Changing a nanobody against a death-on-curing family protein

The patch this nanobody covers on its target, a death-on-curing family protein from Bifidobacterium, is a helical stretch flanked by loops. Its surface mixes hydrophobic side chains with a few polar and charged ones.

Target: MTTSSRGYAPISMSDEEISMLVSSLMDIHREVVKERGFSLGARIPDVVRTQIEGRIESVILSSFGDHFGTTPADRFSDIFEQMAHFAYHMAKGHIFADGNKRTTMISCFSILKSEHIEITTQDAVEARENEVYIYIQQLVTGETGEKDFSDFLRTHSQKMASTEEFKRE

Starting nanobody: EVQLQESGGGLVQAGGSLRLSCAASGSISDAFFTGWYRQAPGKQREVVAVIFQDGEGVYVDSVKGRFTISRDNAKNTVYLQMNSLKPEDTAVYYCNVFFFEGEIYEEWGKGTLVTVSS

Predicted structure:
Amino acid sequence: MTTSSRGYAPISMSDEEISMLVSSLMDIHREVVKERGFSLGARIPDVVRTQIEGRIESVILSSFGDHFGTTPADRFSDIFEQMAHFAYHMAKGHIFADGNKRTTMISCFSILKSEHIEITTQDAVEARENEVYIYIQQLVTGETGEKDFSDFLRTHSQKMASTEEFKRE
Amino acid sequence: EVQLQESGGGLVQAGGSLRLSCAASGSISDAFFTGWYRQAPGKQREVVAVIFQDGEGVYVDSVKGRFTISRDNAKNTVYLQMNSLKPEDTAVYYCNVFFFEGEIYEEWGKGTLVTVSS
Repeated sequence: MTTSSRGYAPISMSDEEISMLVSSLMDIHREVVKERGFSLGARIPDVVRTQIEGRIESVILSSFGDHFGTTPADRFSDIFEQMAHFAYHMAKGHIFADGNKRTTMISCFSILKSEHIEITTQDAVEARENEVYIYIQQLVTGETGEKDFSDFLRTHSQKMASTEEFKRE
Repeated sequence: EVQLQESGGGLVQAGGSLRLSCAASGSISDAFFTGWYRQAPGKQREVVAVIFQDGEGVYVDSVKGRFTISRDNAKNTVYLQMNSLKPEDTAVYYCNVFFFEGEIYEEWGKGTLVTVSS
């Protein structure tokens, strides 16, 4: 028995939303690697940056856009299955030289939070100790699969909005 | 430290071909990208082509369809096949490797001169 799927349906993104998410992932990655004194945009040629953005866009389109004539609702049963697909391809794809797993983790949290879904994990001092990060690492190595990761997200999720109760009147 | 040595430059007539090689002293299979840049007299060094770790090559518009970048990981060597050469391609060509494992490690070759006569 699944929980109510009404608040957990797969999401669809317009072309504009996809472009904004590409830019956001570039920004997230920049922050992930900032502690090492590196600025990706200042050091790489434009043709390299454009290729990286294209790779991100491809993953986002396959996860959140219309793809080969299908919608996300046609491809995924809920947002957690959708997020597992996104996480796998972002992290496994080697889009960035470093910081793929952390960028993927933060992106997952950001997307879910925009849908009022919070993922609750045990406190960790380092990002690499976070349960979601560890799961993403296992997903990349093949120690676990997308189904197991989606189940993990689903069982650790919490829907936050209560606006509908206000409108009851 | 990886050391890079270019070879294959020289004088060629317009319309001709050259193949540049860049031999690395160590493994370049884990480089984020390796590539070729060029610097014409009085101009800034500019990117020509890069090849990503997965083998995908990308090119600036001025060389698309004429130049091909490739890599042989077993030989630690990157190649630039240059066809349909134009006088505007005259420059010193440099190879570069870019590693990004939390820090930037860039290494450059010393360059090889390509002169394209009309």

Every structure and binding outcome here is a prediction, with no experiment behind it. Numbering runs sequentially along each chain, not by an antibody scheme. Substitutions are always in the nanobody, and each mutant is compared with the working design, the best so far.

Could phenylalanine 52 to isoleucine, with phenylalanine 100 to tyrosine, cost the binder some grip? Phe52, in CDR2, rests on the target's Val48, Gln51 and Arg55; Phe100, in CDR3, on its Ala97 and Asp98. Yes, the predicted grip loosens greatly. No reliable bound structure emerges, and either substitution could be responsible.

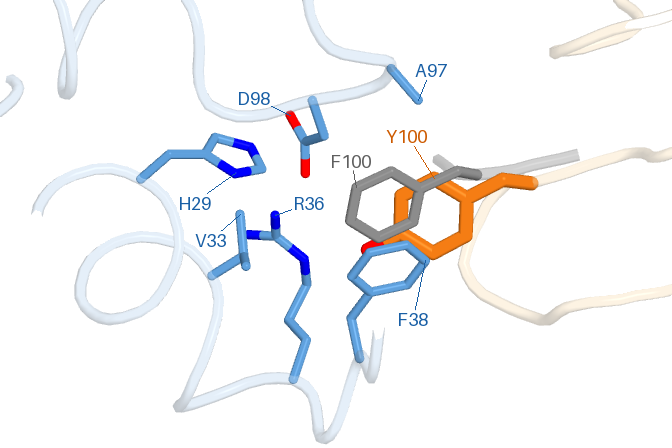
Phenylalanine 100 to tyrosine near the target's Phe38, Ala97 and Asp98, with the old side chain gray, the new one orange and target residues blue. Dashes in these pictures mark polar contacts in a single prediction; the text follows the consensus of the predictions, so the two can differ.

Where does phenylalanine 100 to aspartate, with isoleucine 104 to glutamate, land? The old CDR3 residues touch the target's Ala97 and Asp98, and its Phe38, respectively. The mutant is predicted to fall below the working design. Both new residues meet the target's Phe38, and Glu104 forms a salt bridge with its Arg43, but two charges may be costly beside that hydrophobic ring.

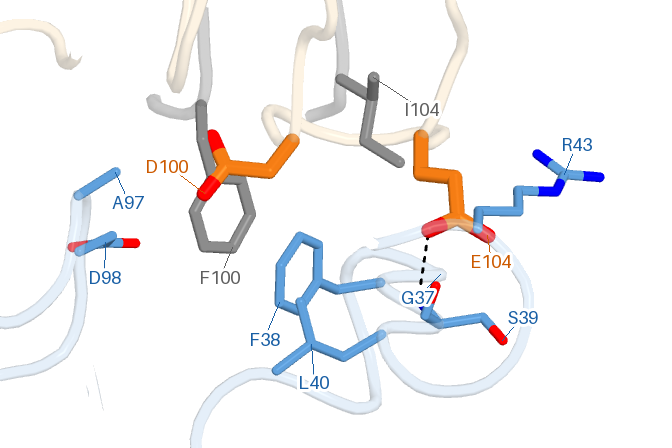
Phenylalanine 100 to aspartate and isoleucine 104 to glutamate, near the target's Phe38, Arg43 and Asp98.

Does valine 50 to tryptophan gain or lose affinity? This CDR2 valine sits against the target's Val48. It loses a great deal of predicted affinity. The mutant finds no convincing placement, probably because the bulky double ring lacks room against the helix.

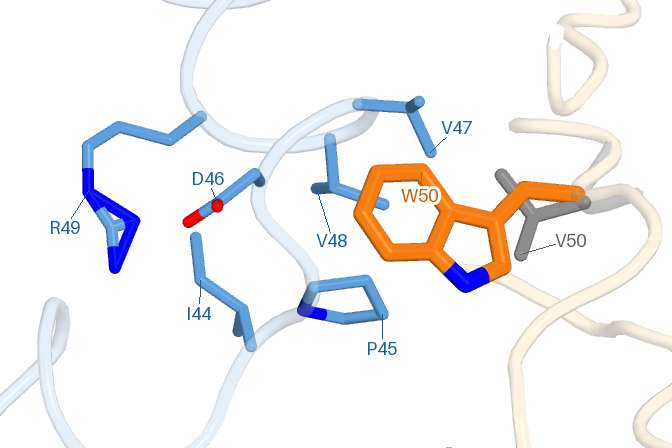
Valine 50 to tryptophan, overlaid on the working design's pose, near the target's Pro45, Val47 and Val48.

Does binding rise after phenylalanine 52 to leucine and aspartate 54 to isoleucine? Phe52 lies along the target helix, and Asp54 pairs with that helix's Arg55. No, predicted binding falls sharply. The complex is too uncertain to read, though removing a ring and a charge together plausibly leaves Arg55 poorly partnered.

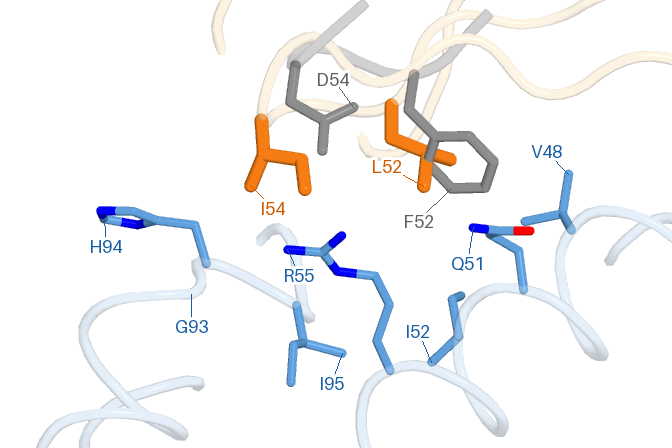
Phenylalanine 52 to leucine and aspartate 54 to isoleucine, near the target's Val48, Gln51 and Arg55.

Could phenylalanine 100 to tryptophan weaken the hold? Phe100 leans on the target's Ala97 and Asp98. No, the modelled hold stays about the same. Tryptophan keeps the target's Ala97 and reaches its His29, Phe38 and Leu40, so touching more residues does not automatically help.

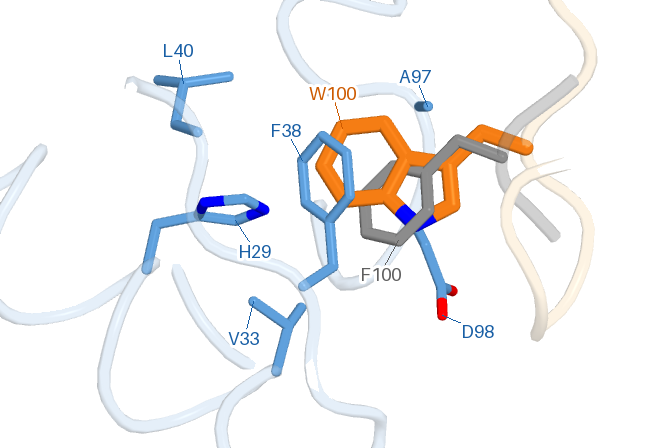
Phenylalanine 100 to tryptophan, near the target's His29, Phe38, Leu40 and Ala97.

How does a mutant with phenylalanine 32 to leucine, aspartate 54 to glutamate and phenylalanine 98 to leucine compare? Phe32, in CDR1, nestles against the target's Ile52, Phe96 and Ala97; Asp54 pairs with its Arg55; Phe98, in CDR3, covers its Ile44. The prediction puts it far below the working design. With no dependable structure, the substitutions cannot be disentangled.

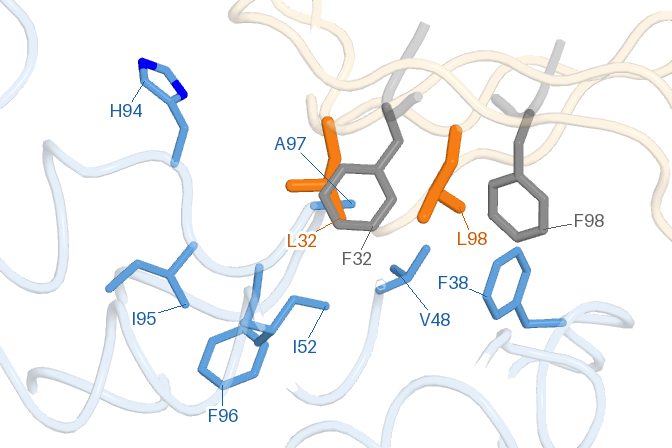
Phenylalanines 32 and 98 to leucine, near the target's Phe38, Ile52, Phe96 and Ala97.

Is affinity gained or lost with phenylalanine 32 to isoleucine alone? The ring sits between the target's helical Ile52 and loop residues Phe96 and Ala97. Much of the computed affinity is lost, and no credible complex forms. Isoleucine is hydrophobic too, so the ring's size and flat shape probably matter.

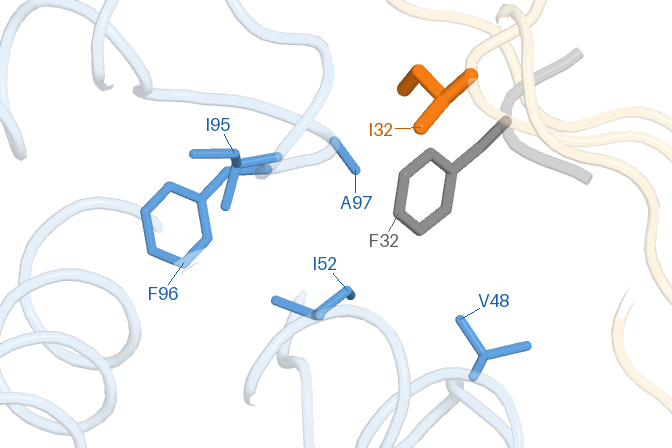
Phenylalanine 32 to isoleucine, near the target's Ile52, Phe96 and Ala97.

Does binding increase with phenylalanine 99 to tryptophan, isoleucine 104 to valine and tyrosine 105 to threonine? Of these CDR3 residues, only Ile104 steadily touches the target, at Phe38. Yes, predicted binding rises, and this becomes the working design. Trp99 and Thr105 make no lasting contact, while Val104 grazes the target's Phe38 and Ser39. The binder's Phe32 and Phe100 now reach the target's Leu40, and Phe100 also its His29. The loop may settle differently, but no single substitution can take credit.

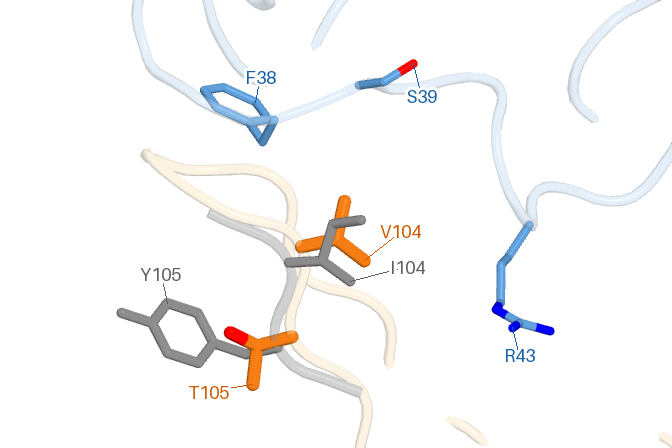
Isoleucine 104 to valine and tyrosine 105 to threonine, near the target's Phe38, Ser39 and Arg43.

Could phenylalanine 100 to leucine loosen the grip? The ring now contacts the target's His29, Val33, Phe38, Leu40, Ala97 and Asp98. Yes, the expected grip loosens. Leucine keeps only Leu40, and a salt bridge from the binder's Glu106 to the target's Arg43 apparently cannot compensate.

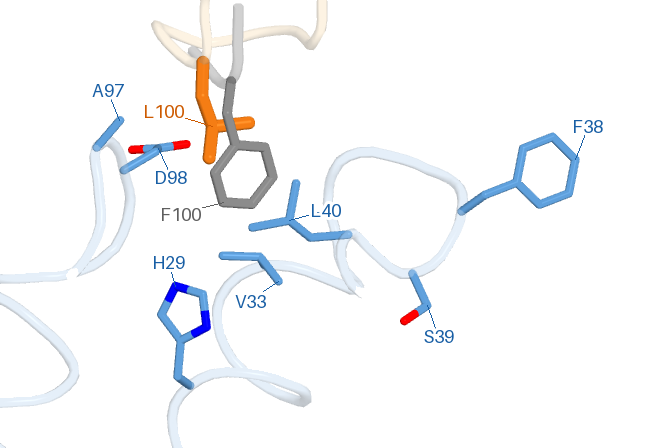
Phenylalanine 100 to leucine, near the target's His29, Phe38 and Leu40.

Where does phenylalanine 100 to glycine land? It removes the same broadly contacting ring. The mutant is predicted to land above the working design and replaces it. Glycine only brushes the target's Phe38, Ala97 and Asp98. Elsewhere, the binder's Phe32 trades the target's Leu40 for Ile95, and its Gln53 hydrogen-bonds to the target's His94. Near the target's Asp98, the binder's Gly102 loses a backbone hydrogen bond and its Glu101 draws close despite their matching charges. Contacts alone do not explain the gain; glycine's flexibility may allow a fit that leucine cannot.

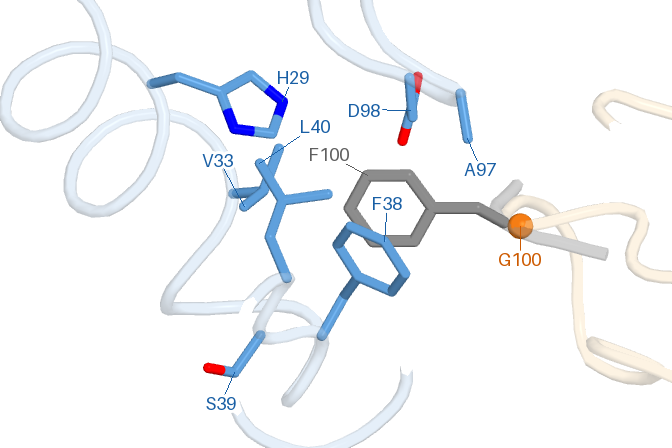
Phenylalanine 100 to glycine, near the target's Phe38, Ala97 and Asp98.

Does phenylalanine 52 to tyrosine, with phenylalanine 98 to methionine, gain or lose affinity? Phe52 covers the target's Val48, Gln51 and Arg55, and Phe98 its Phe38 and Ile44. Predicted affinity drops steeply. The binder shifts: Tyr52 loses the target's Val48, Met98 merely skims its Leu40 and Ala97, and CDR1 slips off its Val48 and Ile52. New polar contacts from the binder's Glu101 seem a poor exchange for that hydrophobic packing.

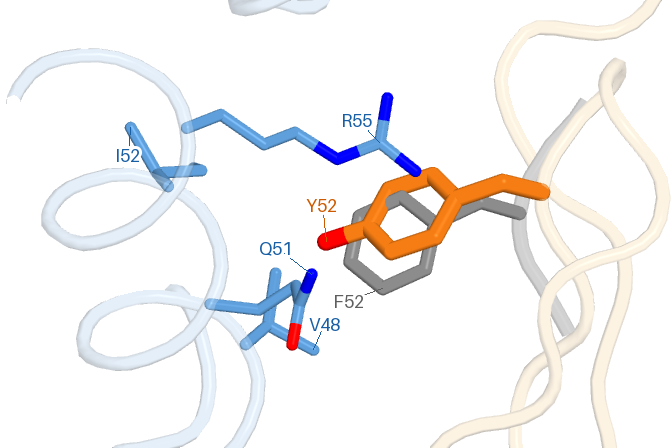
Phenylalanine 52 to tyrosine, near the target's Val48, Gln51 and Arg55.

Does binding rise after phenylalanine 32 to valine? Phe32 now touches the target's Ile52, Ile95, Phe96 and Ala97. No, computed binding falls a long way. Valine retains only Ala97 and is presumably too short to fill the space.

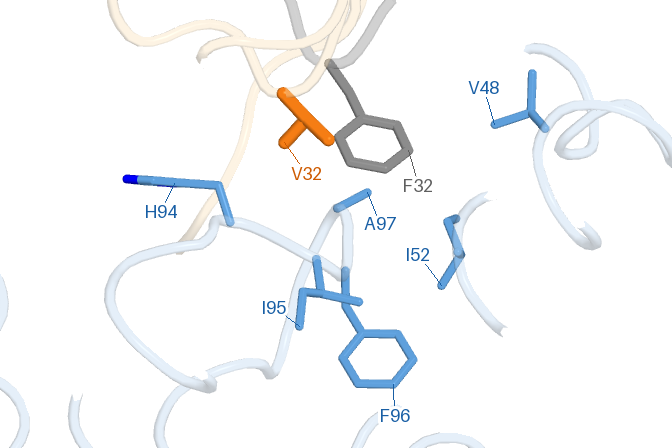
Phenylalanine 32 to valine, near the target's Ile52, Ile95, Phe96 and Ala97.

Could phenylalanine 32 to glycine, with aspartate 54 to glutamate, cost some grip? Phe32 occupies that same hydrophobic patch, and Asp54 pairs with the target's Arg55. Yes, the predicted grip is far weaker, with no trustworthy bound structure. Given the earlier mutants at position 32, the missing ring is the likelier cause.

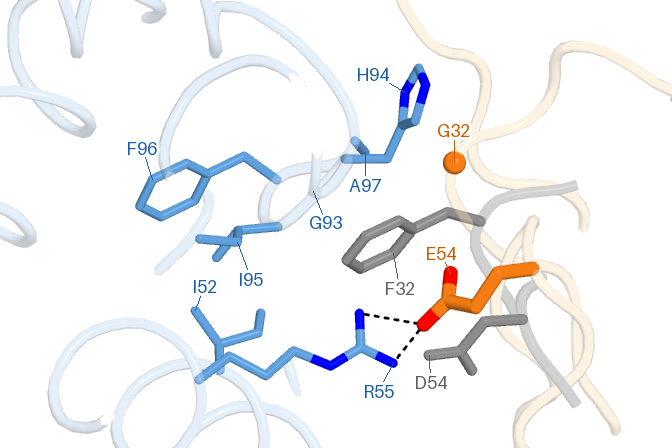
Phenylalanine 32 to glycine and aspartate 54 to glutamate, near the target's Ile52, Arg55 and Phe96.

Where does aspartate 54 to glutamate, with glutamate 101 to lysine, stand? Asp54 pairs with the target's Arg55, while Glu101, in CDR3, lies against its negatively charged Asp98. The mutant is predicted to stand higher and becomes the working design. The longer Glu54 keeps the salt bridge and adds a hydrogen bond to the target's His94. Lys101 rests on the target's Phe38 and Asp98, probably relieving repulsion. Either substitution, or both, may be responsible.

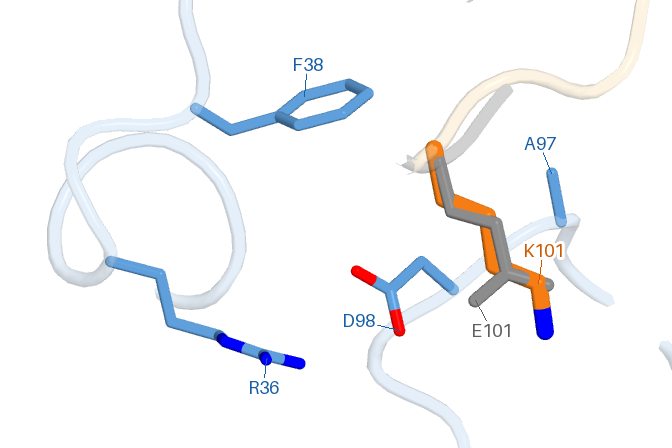
Glutamate 101 to lysine, near the target's Phe38 and Asp98.

Does phenylalanine 52 to leucine, by itself, gain or lose affinity? The ring still spans the target's Val48, Gln51 and Arg55. It loses predicted affinity. Leucine hardly reaches those residues, and the binder's Tyr37 and Val50 lose the target's Pro45 and Val48, respectively. A broad ring likely seats this face better.

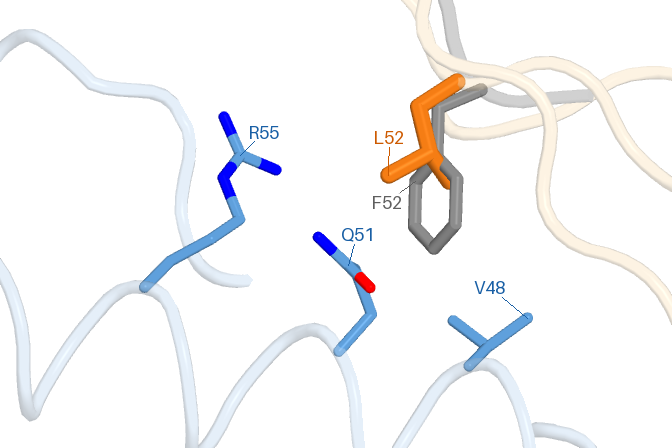
Phenylalanine 52 to leucine, near the target's Val48, Gln51 and Arg55.

The best design carries Glu54, Trp99, Gly100, Lys101, Val104 and Thr105. It has a confidently modelled interface and is predicted to bind far better than the start.

Final nanobody: EVQLQESGGGLVQAGGSLRLSCAASGSISDAFFTGWYRQAPGKQREVVAVIFQEGEGVYVDSVKGRFTISRDNAKNTVYLQMNSLKPEDTAVYYCNVFWGKGEVTEEWGKGTLVTVSS

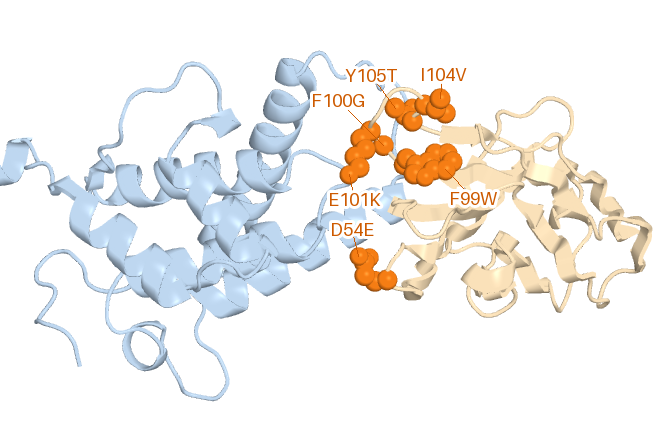
The final complex, with the target pale blue, the binder pale orange and side chains that differ from the start as orange spheres.

The predictions favor phenylalanine at binder position 32, against the target's Ile52 and Ile95 to Ala97, and at 52, across its Val48, Gln51 and Arg55. They favor a compact valine at 50, and retain Phe98 over the target's Leu40 and Ile44, though that ring was never changed alone. Around this core, they favor an acid at 54 facing the target's Arg55, glycine at 100 and, tentatively, lysine at 101 beside its Asp98. They argue against aliphatic replacements at 32 and 52, tryptophan at 50, leucine at 100, and paired acids at 100 and 104.